Engineer: Which surface of the target does this binder cover? The target is the putative polar-differentiation response regulator DivK from Cupriavidus necator, and the binder is a 66-residue minibinder.

Target: MPRRRVLVVDDNADSADSMAELLGLLGHEARAAHGGQQALDLVAEFRPDCVLLDLEMPDMSGFEVLPVLRQACAPRAVQFLALTGRGTAEDQRRSELAGFHAHLTKPLAIEALSRALAAPAPYKER

Starting binder: MAKRRRREIKRYIAFAEQIKEALGGLTPEEEAEIEEIFRKYKNPARGLRELKKLARRLIARRKRRR

Predicted complex (target, then binder):
């Protein structure tokens, strides 16, 4: 399993910190950001190759944060994964149209997380 | 001290729930291991460190059973 550098963005500090810790147990390097602004402050220093971004943040939603973070990381190729309690087909379609590479629903199993972190190798979106 | 201890307890509980969700639920034996750590270590920060060690073992056990 390839080692990734994952930035977890979630305004719920317990959730963000717990997810970053879980990613560390899985062998990845992970940092937690407790909102969109903190994520922006961290991306230059941490240089993630993957951002796990909670869509349901009250001040600045994951949909609002995504383009800002993408621009801040450019020209580096960074994988953006949506994380949310909303899992309907409509929710998935919305996240795909916004440019997320995958839509992950809470509660998130290790298998789904691992597949998402491994998925971007040779595959290209259509 | 009471506020710090409550925050550390909340962090323990949150991580235990994260592990339970990540593993698709825990067996009764696995739940007992987590509860024993909480009971054994009165300092929640030490309990959390031991929970992380247990979590690594639980993840490894589940990978071997596949």
């Amino acid at each position: 399993m390839p080692r990734r550098r994952v930035l977890v963005v979630d305004d719920n500090a317990d959730s963000a910190d717990s997810m970053a810790e879980l990613l560390g147990l899985l062998g990845h390097e992970a940092r937690a950001a407790h909102g969109g602004q903190q994520a922006l402050d961290l991306v230059a220093e941490f240089r993630p190759d993957c951002v796990l971004l909670d869509l349901e943040m009250p001040d600045m939603s994951g949909f609002e944060v995504l383009p800002v973070l993408r621009q801040a990381c450019a020209p580096r190729a960074v994988q953006f994964l949506a994380l949310t309690g909303r899992g309907t087909a409509e929710d998935q379609r919305r996240s795909e149209l916004a440019g997320f590479h995958a839509h992950l629903t809470k509660p998130l199993a290790i298998e789904a997380l691992s597949r998402a972190l491994a998925a971007p190798a040779p595959y290209k979106e259509r | 001290m009471a506020k710090r201890r409550r925050r550390e307890i909340k962090r323990y509980i949150a991580f235990a729930e994260q592990i339970k969700e990540a593993l698709g639920g825990l067996t009764p034996e696995e739940e007992a291991e987590i509860e024993e750590i909480f009971r054994k270590y009165k300092n929640p920060a030490r309990g959390l460190r031991e929970l992380k060690k247990l979590a690594r073992r639980l993840i490894a056990r589940r990978k071997r059973r596949r």

Analyst: Its first and third helices cover a target helix bearing Asp14, Ser18, Glu21, Leu22 and Leu25, plus the stretch from Pro107 to Ile110. All structures and binding outcomes here are computed, not measured.

Engineer: Binder Phe15 lies against target Ser18, Glu21 and Leu25, while binder Arg66 grazes target Glu111. Is Phe15Met/Arg66Lys a worse binder than the start?

Analyst: Yes, it is predicted to bind worse, and no reliable pose emerges. Losing the ring may matter, but the swaps aren't separated. The start remains the running best.

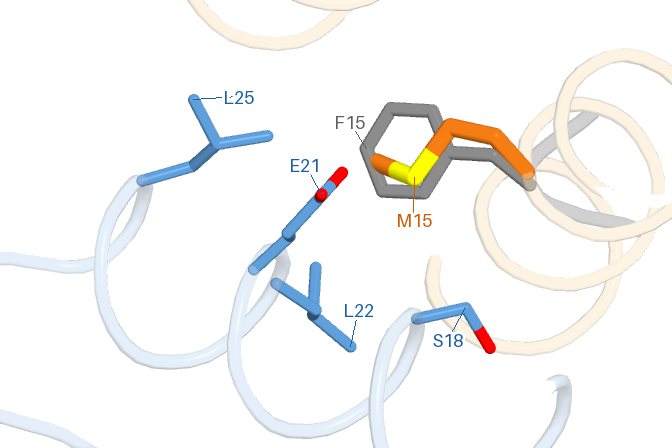
Phe15Met near target Ser18, Glu21, Leu22 and Leu25, with the old side chain gray, the new orange and target residues blue. These views use one predicted model apiece and draw its polar contacts as dashes; the text follows the consensus of the predictions, so the two can differ.

Engineer: Binder Glu21 rests on target Pro107, and binder Leu48 has no lasting contact. Is Glu21Asp/Leu48His bad news?

Analyst: No, predicted binding rises, and both swaps carry forward. Asp21 keeps the proline contact. His48 hydrogen-bonds to target Glu21, which loses its salt bridge with binder Lys52. A polar side chain plausibly suits that carboxylate better than leucine.

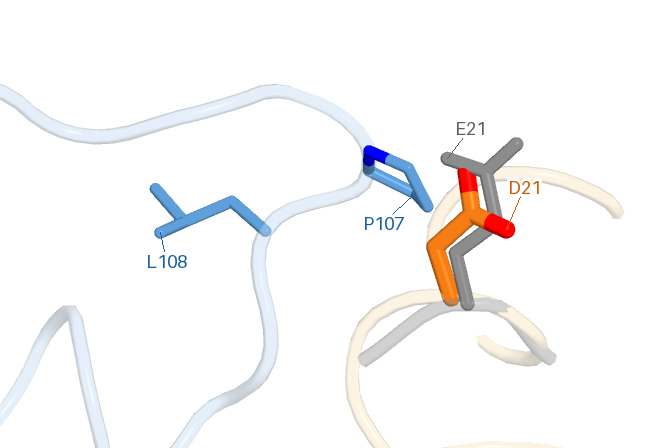
Glu21Asp beside target Pro107 and Leu108.

Engineer: Binder Lys10 brushes target Asp14, and binder Arg62 holds nothing steadily. How does Lys10Arg/Arg62Tyr alter the interaction?

Analyst: The modelled interaction is enhanced, so both stay. Arg10 forms a salt bridge with target Asp14, while Tyr62 packs against and hydrogen-bonds to target Glu111. Either acidic anchor could account for the gain.

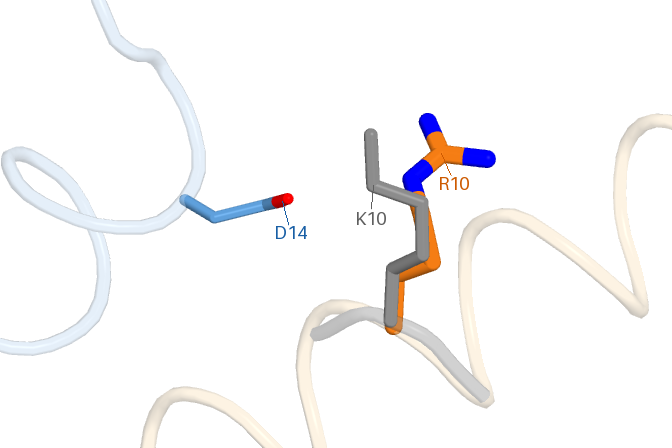
Lys10Arg beside target Asp14.

Engineer: Binder Ile19 skims target Leu22 and Leu25, and binder Lys52 again pairs with target Glu21. Does Ile19Arg/Lys52Met bind worse than the running best?

Analyst: Yes, far worse in the prediction, with no trustworthy pose, so it is dropped. Putting a charge beside leucines and removing a salt bridge are both plausible costs.

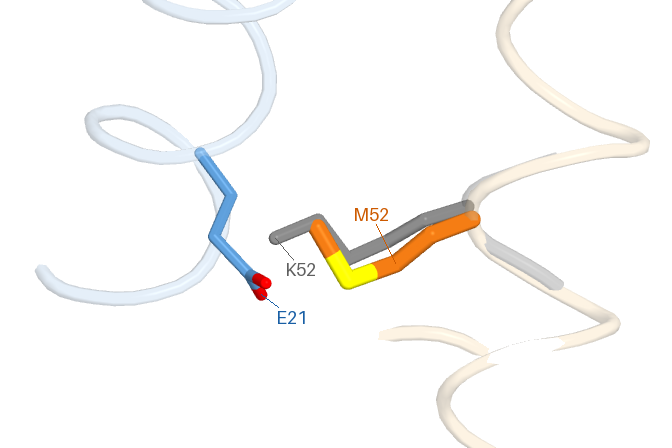
Lys52Met near target Glu21, with the variant laid onto the earlier design's pose.

Engineer: Binder Gln18 hydrogen-bonds to target Ser18 and contacts Ser18, Met19 and Leu22. Binder Arg66 now salt-bridges target Glu111. Is Gln18Leu/Arg66Gln bad news?

Analyst: No, predicted binding improves, and both are kept. Leu18 covers the same three residues, binder Phe15 gains a backbone hydrogen bond to target Ser18, and Gln66 only grazes target Glu111. Leucine's fit to this greasy patch may outweigh the lost polar contacts.

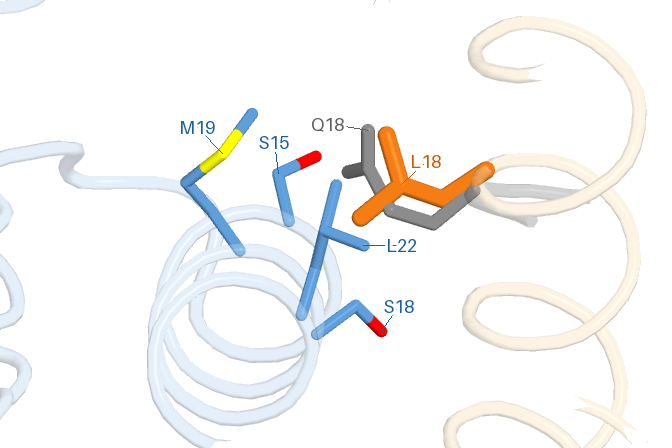
Gln18Leu among target Ser15, Ser18, Met19 and Leu22.

Engineer: Binder Ala22 touches target Ile110 and shares a backbone hydrogen bond with it. Binder His48 holds target Glu21. What does Ala22Trp/His48Tyr do?

Analyst: The computed interaction is greatly diminished, and the variant is discarded. Trp22 reaches target Met19, Leu22, Leu23, Leu26, Ile110 and Leu113, but Tyr48 loses the hydrogen bond to target Glu21. That loss, or crowding by tryptophan, may outweigh the added contact.

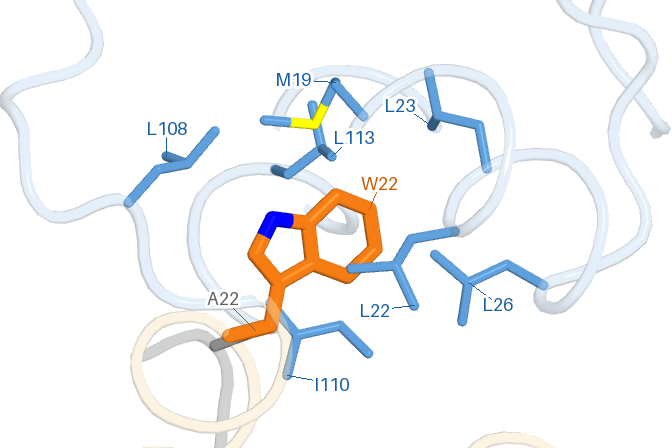
Ala22Trp among target Met19, Leu22, Leu23, Leu26, Leu108, Ile110 and Leu113.

Engineer: Binder Gly24 sits in a loop, with no steady hold on the target. Is Gly24Pro a worse binder?

Analyst: No, it is expected to bind better and becomes the running best. Pro24 rests on target Ala109, and binder Leu23 now meets target Ile110. Proline probably stiffens the loop while adding nonpolar surface.

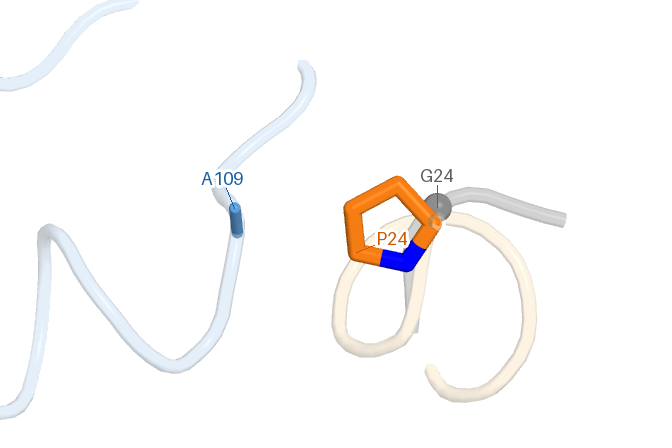
Gly24Pro beside target Ala109.

Engineer: Neither binder Ala2, near the chain's start, nor Arg57, in the third helix, makes lasting target contact. Is Ala2Ser/Arg57Glu bad news?

Analyst: No, predicted binding rises, and both carry forward. Neither new residue engages the target, so contacts don't explain the gain.

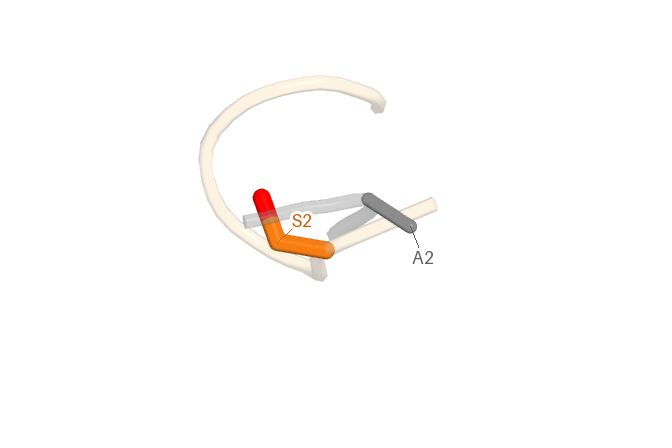
Ala2Ser, with no target residue close enough to draw.

Engineer: Binder Asp21 rests on target Pro107. How does going back, with Asp21Glu, alter things?

Analyst: It leaves the modelled interaction essentially unaltered, so Asp21 stays. Glutamate touches the same proline. This suggests His48 supplied the earlier gain when the two positions changed together.

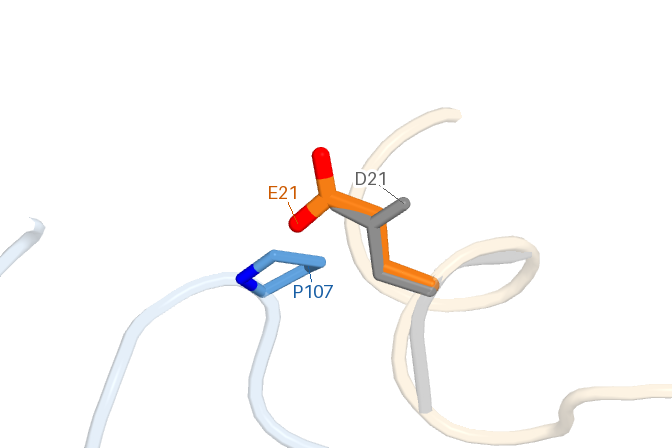
Asp21Glu beside target Pro107.

Engineer: Binder Leu18 covers target Ser18, Met19 and Leu22. Binder Tyr62 lies on target Ile110 and Glu111, hydrogen-bonding to the latter. Does Leu18Asp/Tyr62Trp bind worse?

Analyst: Yes, it is predicted to bind far worse and is rejected. Asp18 hydrogen-bonds to target Ser18 but gives up the packing, while Trp62 keeps its packing but loses the hydrogen bond. A short carboxylate probably suits the nonpolar patch poorly, though either swap could be responsible.

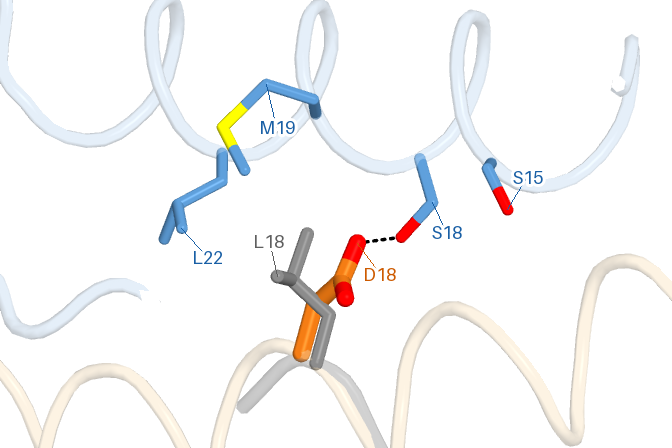
Leu18Asp among target Ser15, Ser18, Met19 and Leu22.

Engineer: Binder Tyr12 and Ala45, in the first and third helices, have no regular target partners. Is Tyr12Met/Ala45Val bad news?

Analyst: No, computed binding rises, and both join the running best. Neither gains a target contact, so the reason is unclear. Packing within the binder is one possibility.

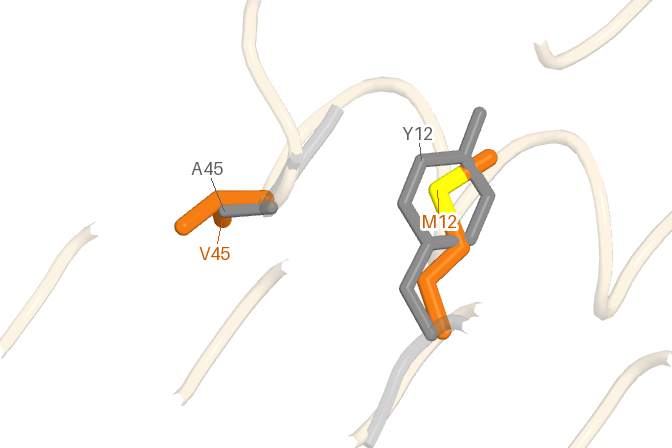
Tyr12Met and Ala45Val, with no target residue close enough to draw.

Engineer: Binder Leu18 still covers its patch, and binder Ala55 brushes target Leu25. What does Leu18Lys/Ala55Ser do?

Analyst: The predicted interaction is about the same, so neither is adopted. Lys18 still lies on target Ser18, Met19 and Leu22, and Ser55 brushes target Leu25. Lysine's long hydrocarbon stem can probably stand in for leucine, as aspartate's short one cannot.

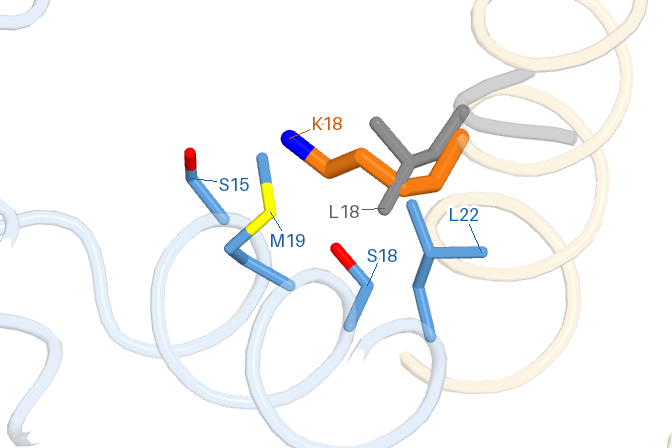
Leu18Lys among target Ser15, Ser18, Met19 and Leu22.

Engineer: Binder Ala22 bonds backbone to backbone with target Ile110, and binder Pro24 rests on target Ala109. Is Ala22Gln/Pro24Gly a worse binder?

Analyst: Yes, far worse by prediction, and it is set aside. Gln22 adds packing on target Leu22 and Ile110 and hydrogen bonds to the backbone of Leu108 and Ile110. Gly24 loses target Ala109. Undoing the helpful proline likely hurts, and glutamine's bulk may too.

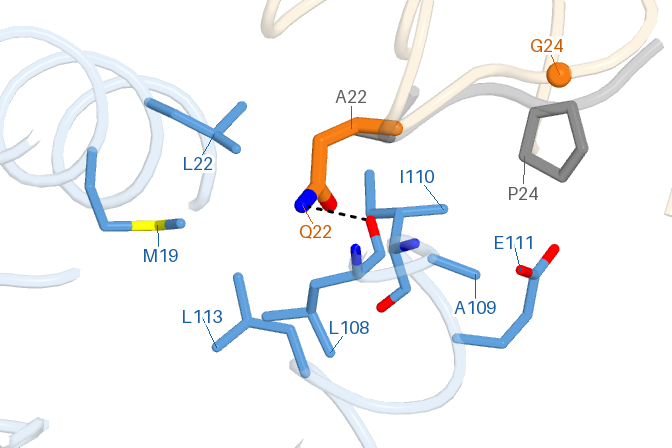
Ala22Gln and Pro24Gly near target Met19, Leu22, Leu108, Ala109, Ile110, Glu111 and Leu113.

Engineer: Binder Ala14 sits against target Asp14, and binder Lys52 now lies on target Leu25. Is Ala14Gly/Lys52His bad news?

Analyst: Yes, predicted binding suffers badly, so neither stays. Gly14 loses target Asp14 and only skims Ser18. His52 meets target Glu21 and Leu25, while binder His48 stops packing against that glutamate. Glycine may loosen the helix, or the histidines may compete.

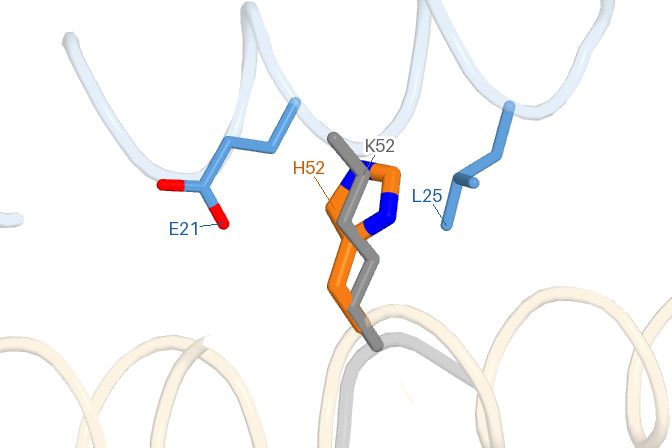
Lys52His beside target Glu21 and Leu25.

Engineer: Binder Phe15 packs against target Ser18 and Glu21, with a backbone hydrogen bond to Ser18. How does Phe15Thr alter the interaction?

Analyst: The modelled interaction is sharply diminished, so phenylalanine stays. Thr15 hardly reaches target Ser18, binder His48 lets go of target Glu21, and binder Lys52 leaves target Leu25. The ring seems to support contacts from both helices, which also fits the methionine result.

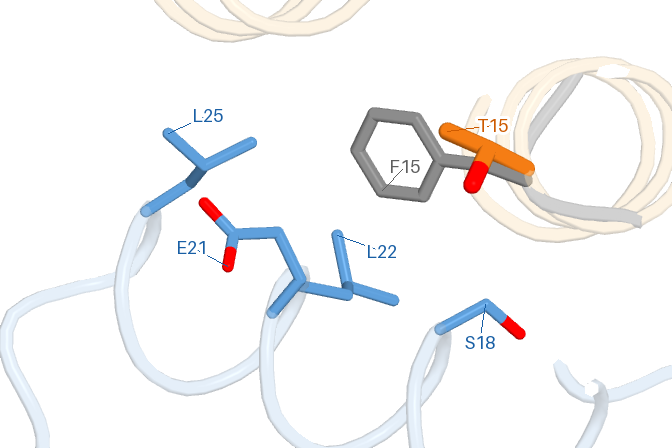
Phe15Thr near target Ser18, Glu21, Leu22 and Leu25.

Engineer: Binder Arg10 salt-bridges target Asp14, which binder Ala14 also touches. Does Arg10His/Ala14Thr bind worse?

Analyst: No, it is predicted to bind about the same, and the running best stands. His10 hydrogen-bonds to target Asp14, Thr14 packs against it, and binder Arg11 supplies a salt bridge. That aspartate apparently accepts several partners.

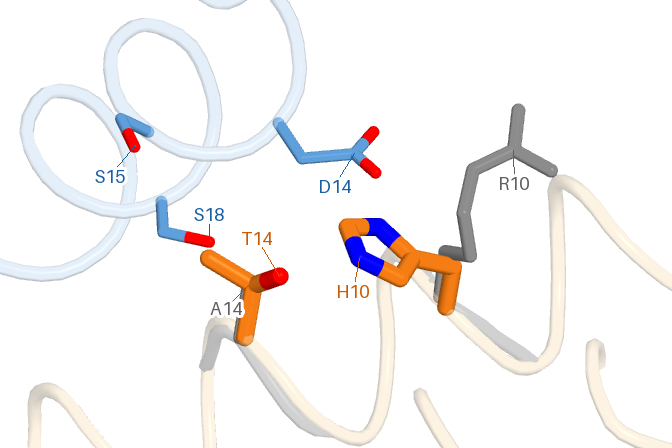
Arg10His and Ala14Thr near target Asp14, Ser15 and Ser18.

Engineer: Which design is best overall?

Analyst: The one completed by Tyr12Met/Ala45Val. It is predicted to bind far better than the start, with a confidently modelled interface.

Final binder: MSKRRRREIRRMIAFAELIKDALPGLTPEEEAEIEEIFRKYKNPVRGHRELKKLARELIARYKRRQ

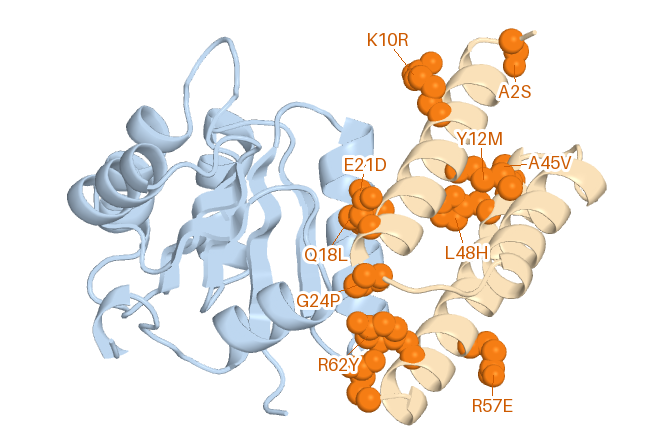
The final complex, with the target pale blue, the binder pale orange and side chains that differ from the start as orange spheres.

Engineer: What does this target want from a binder?

Analyst: The predictions favor nonpolar packing flanked by partners for the target's acids. On the binder, that means aromatic Phe15 over target Ser18 and Glu21, a leucine or similarly long side chain at 18 over target Met19 and Leu22, and Pro24 against target Ala109. Binder Ala22 and Leu23 meet target Ile110, while binder Lys52, Arg56 and Ile59 cover target Leu25. Binder Arg10, His48 and Tyr62 supply hydrogen-bond donors for target Asp14, Glu21 and Glu111, respectively. Binder position 21 takes either acid.

The clearest things to avoid are a small side chain at binder position 15 and glycine at 24. The predictions also disfavor bulk at 22, aspartate at 18, arginine at 19, glycine at 14 and replacing His48, Lys52 or Tyr62, though that evidence comes only from paired swaps.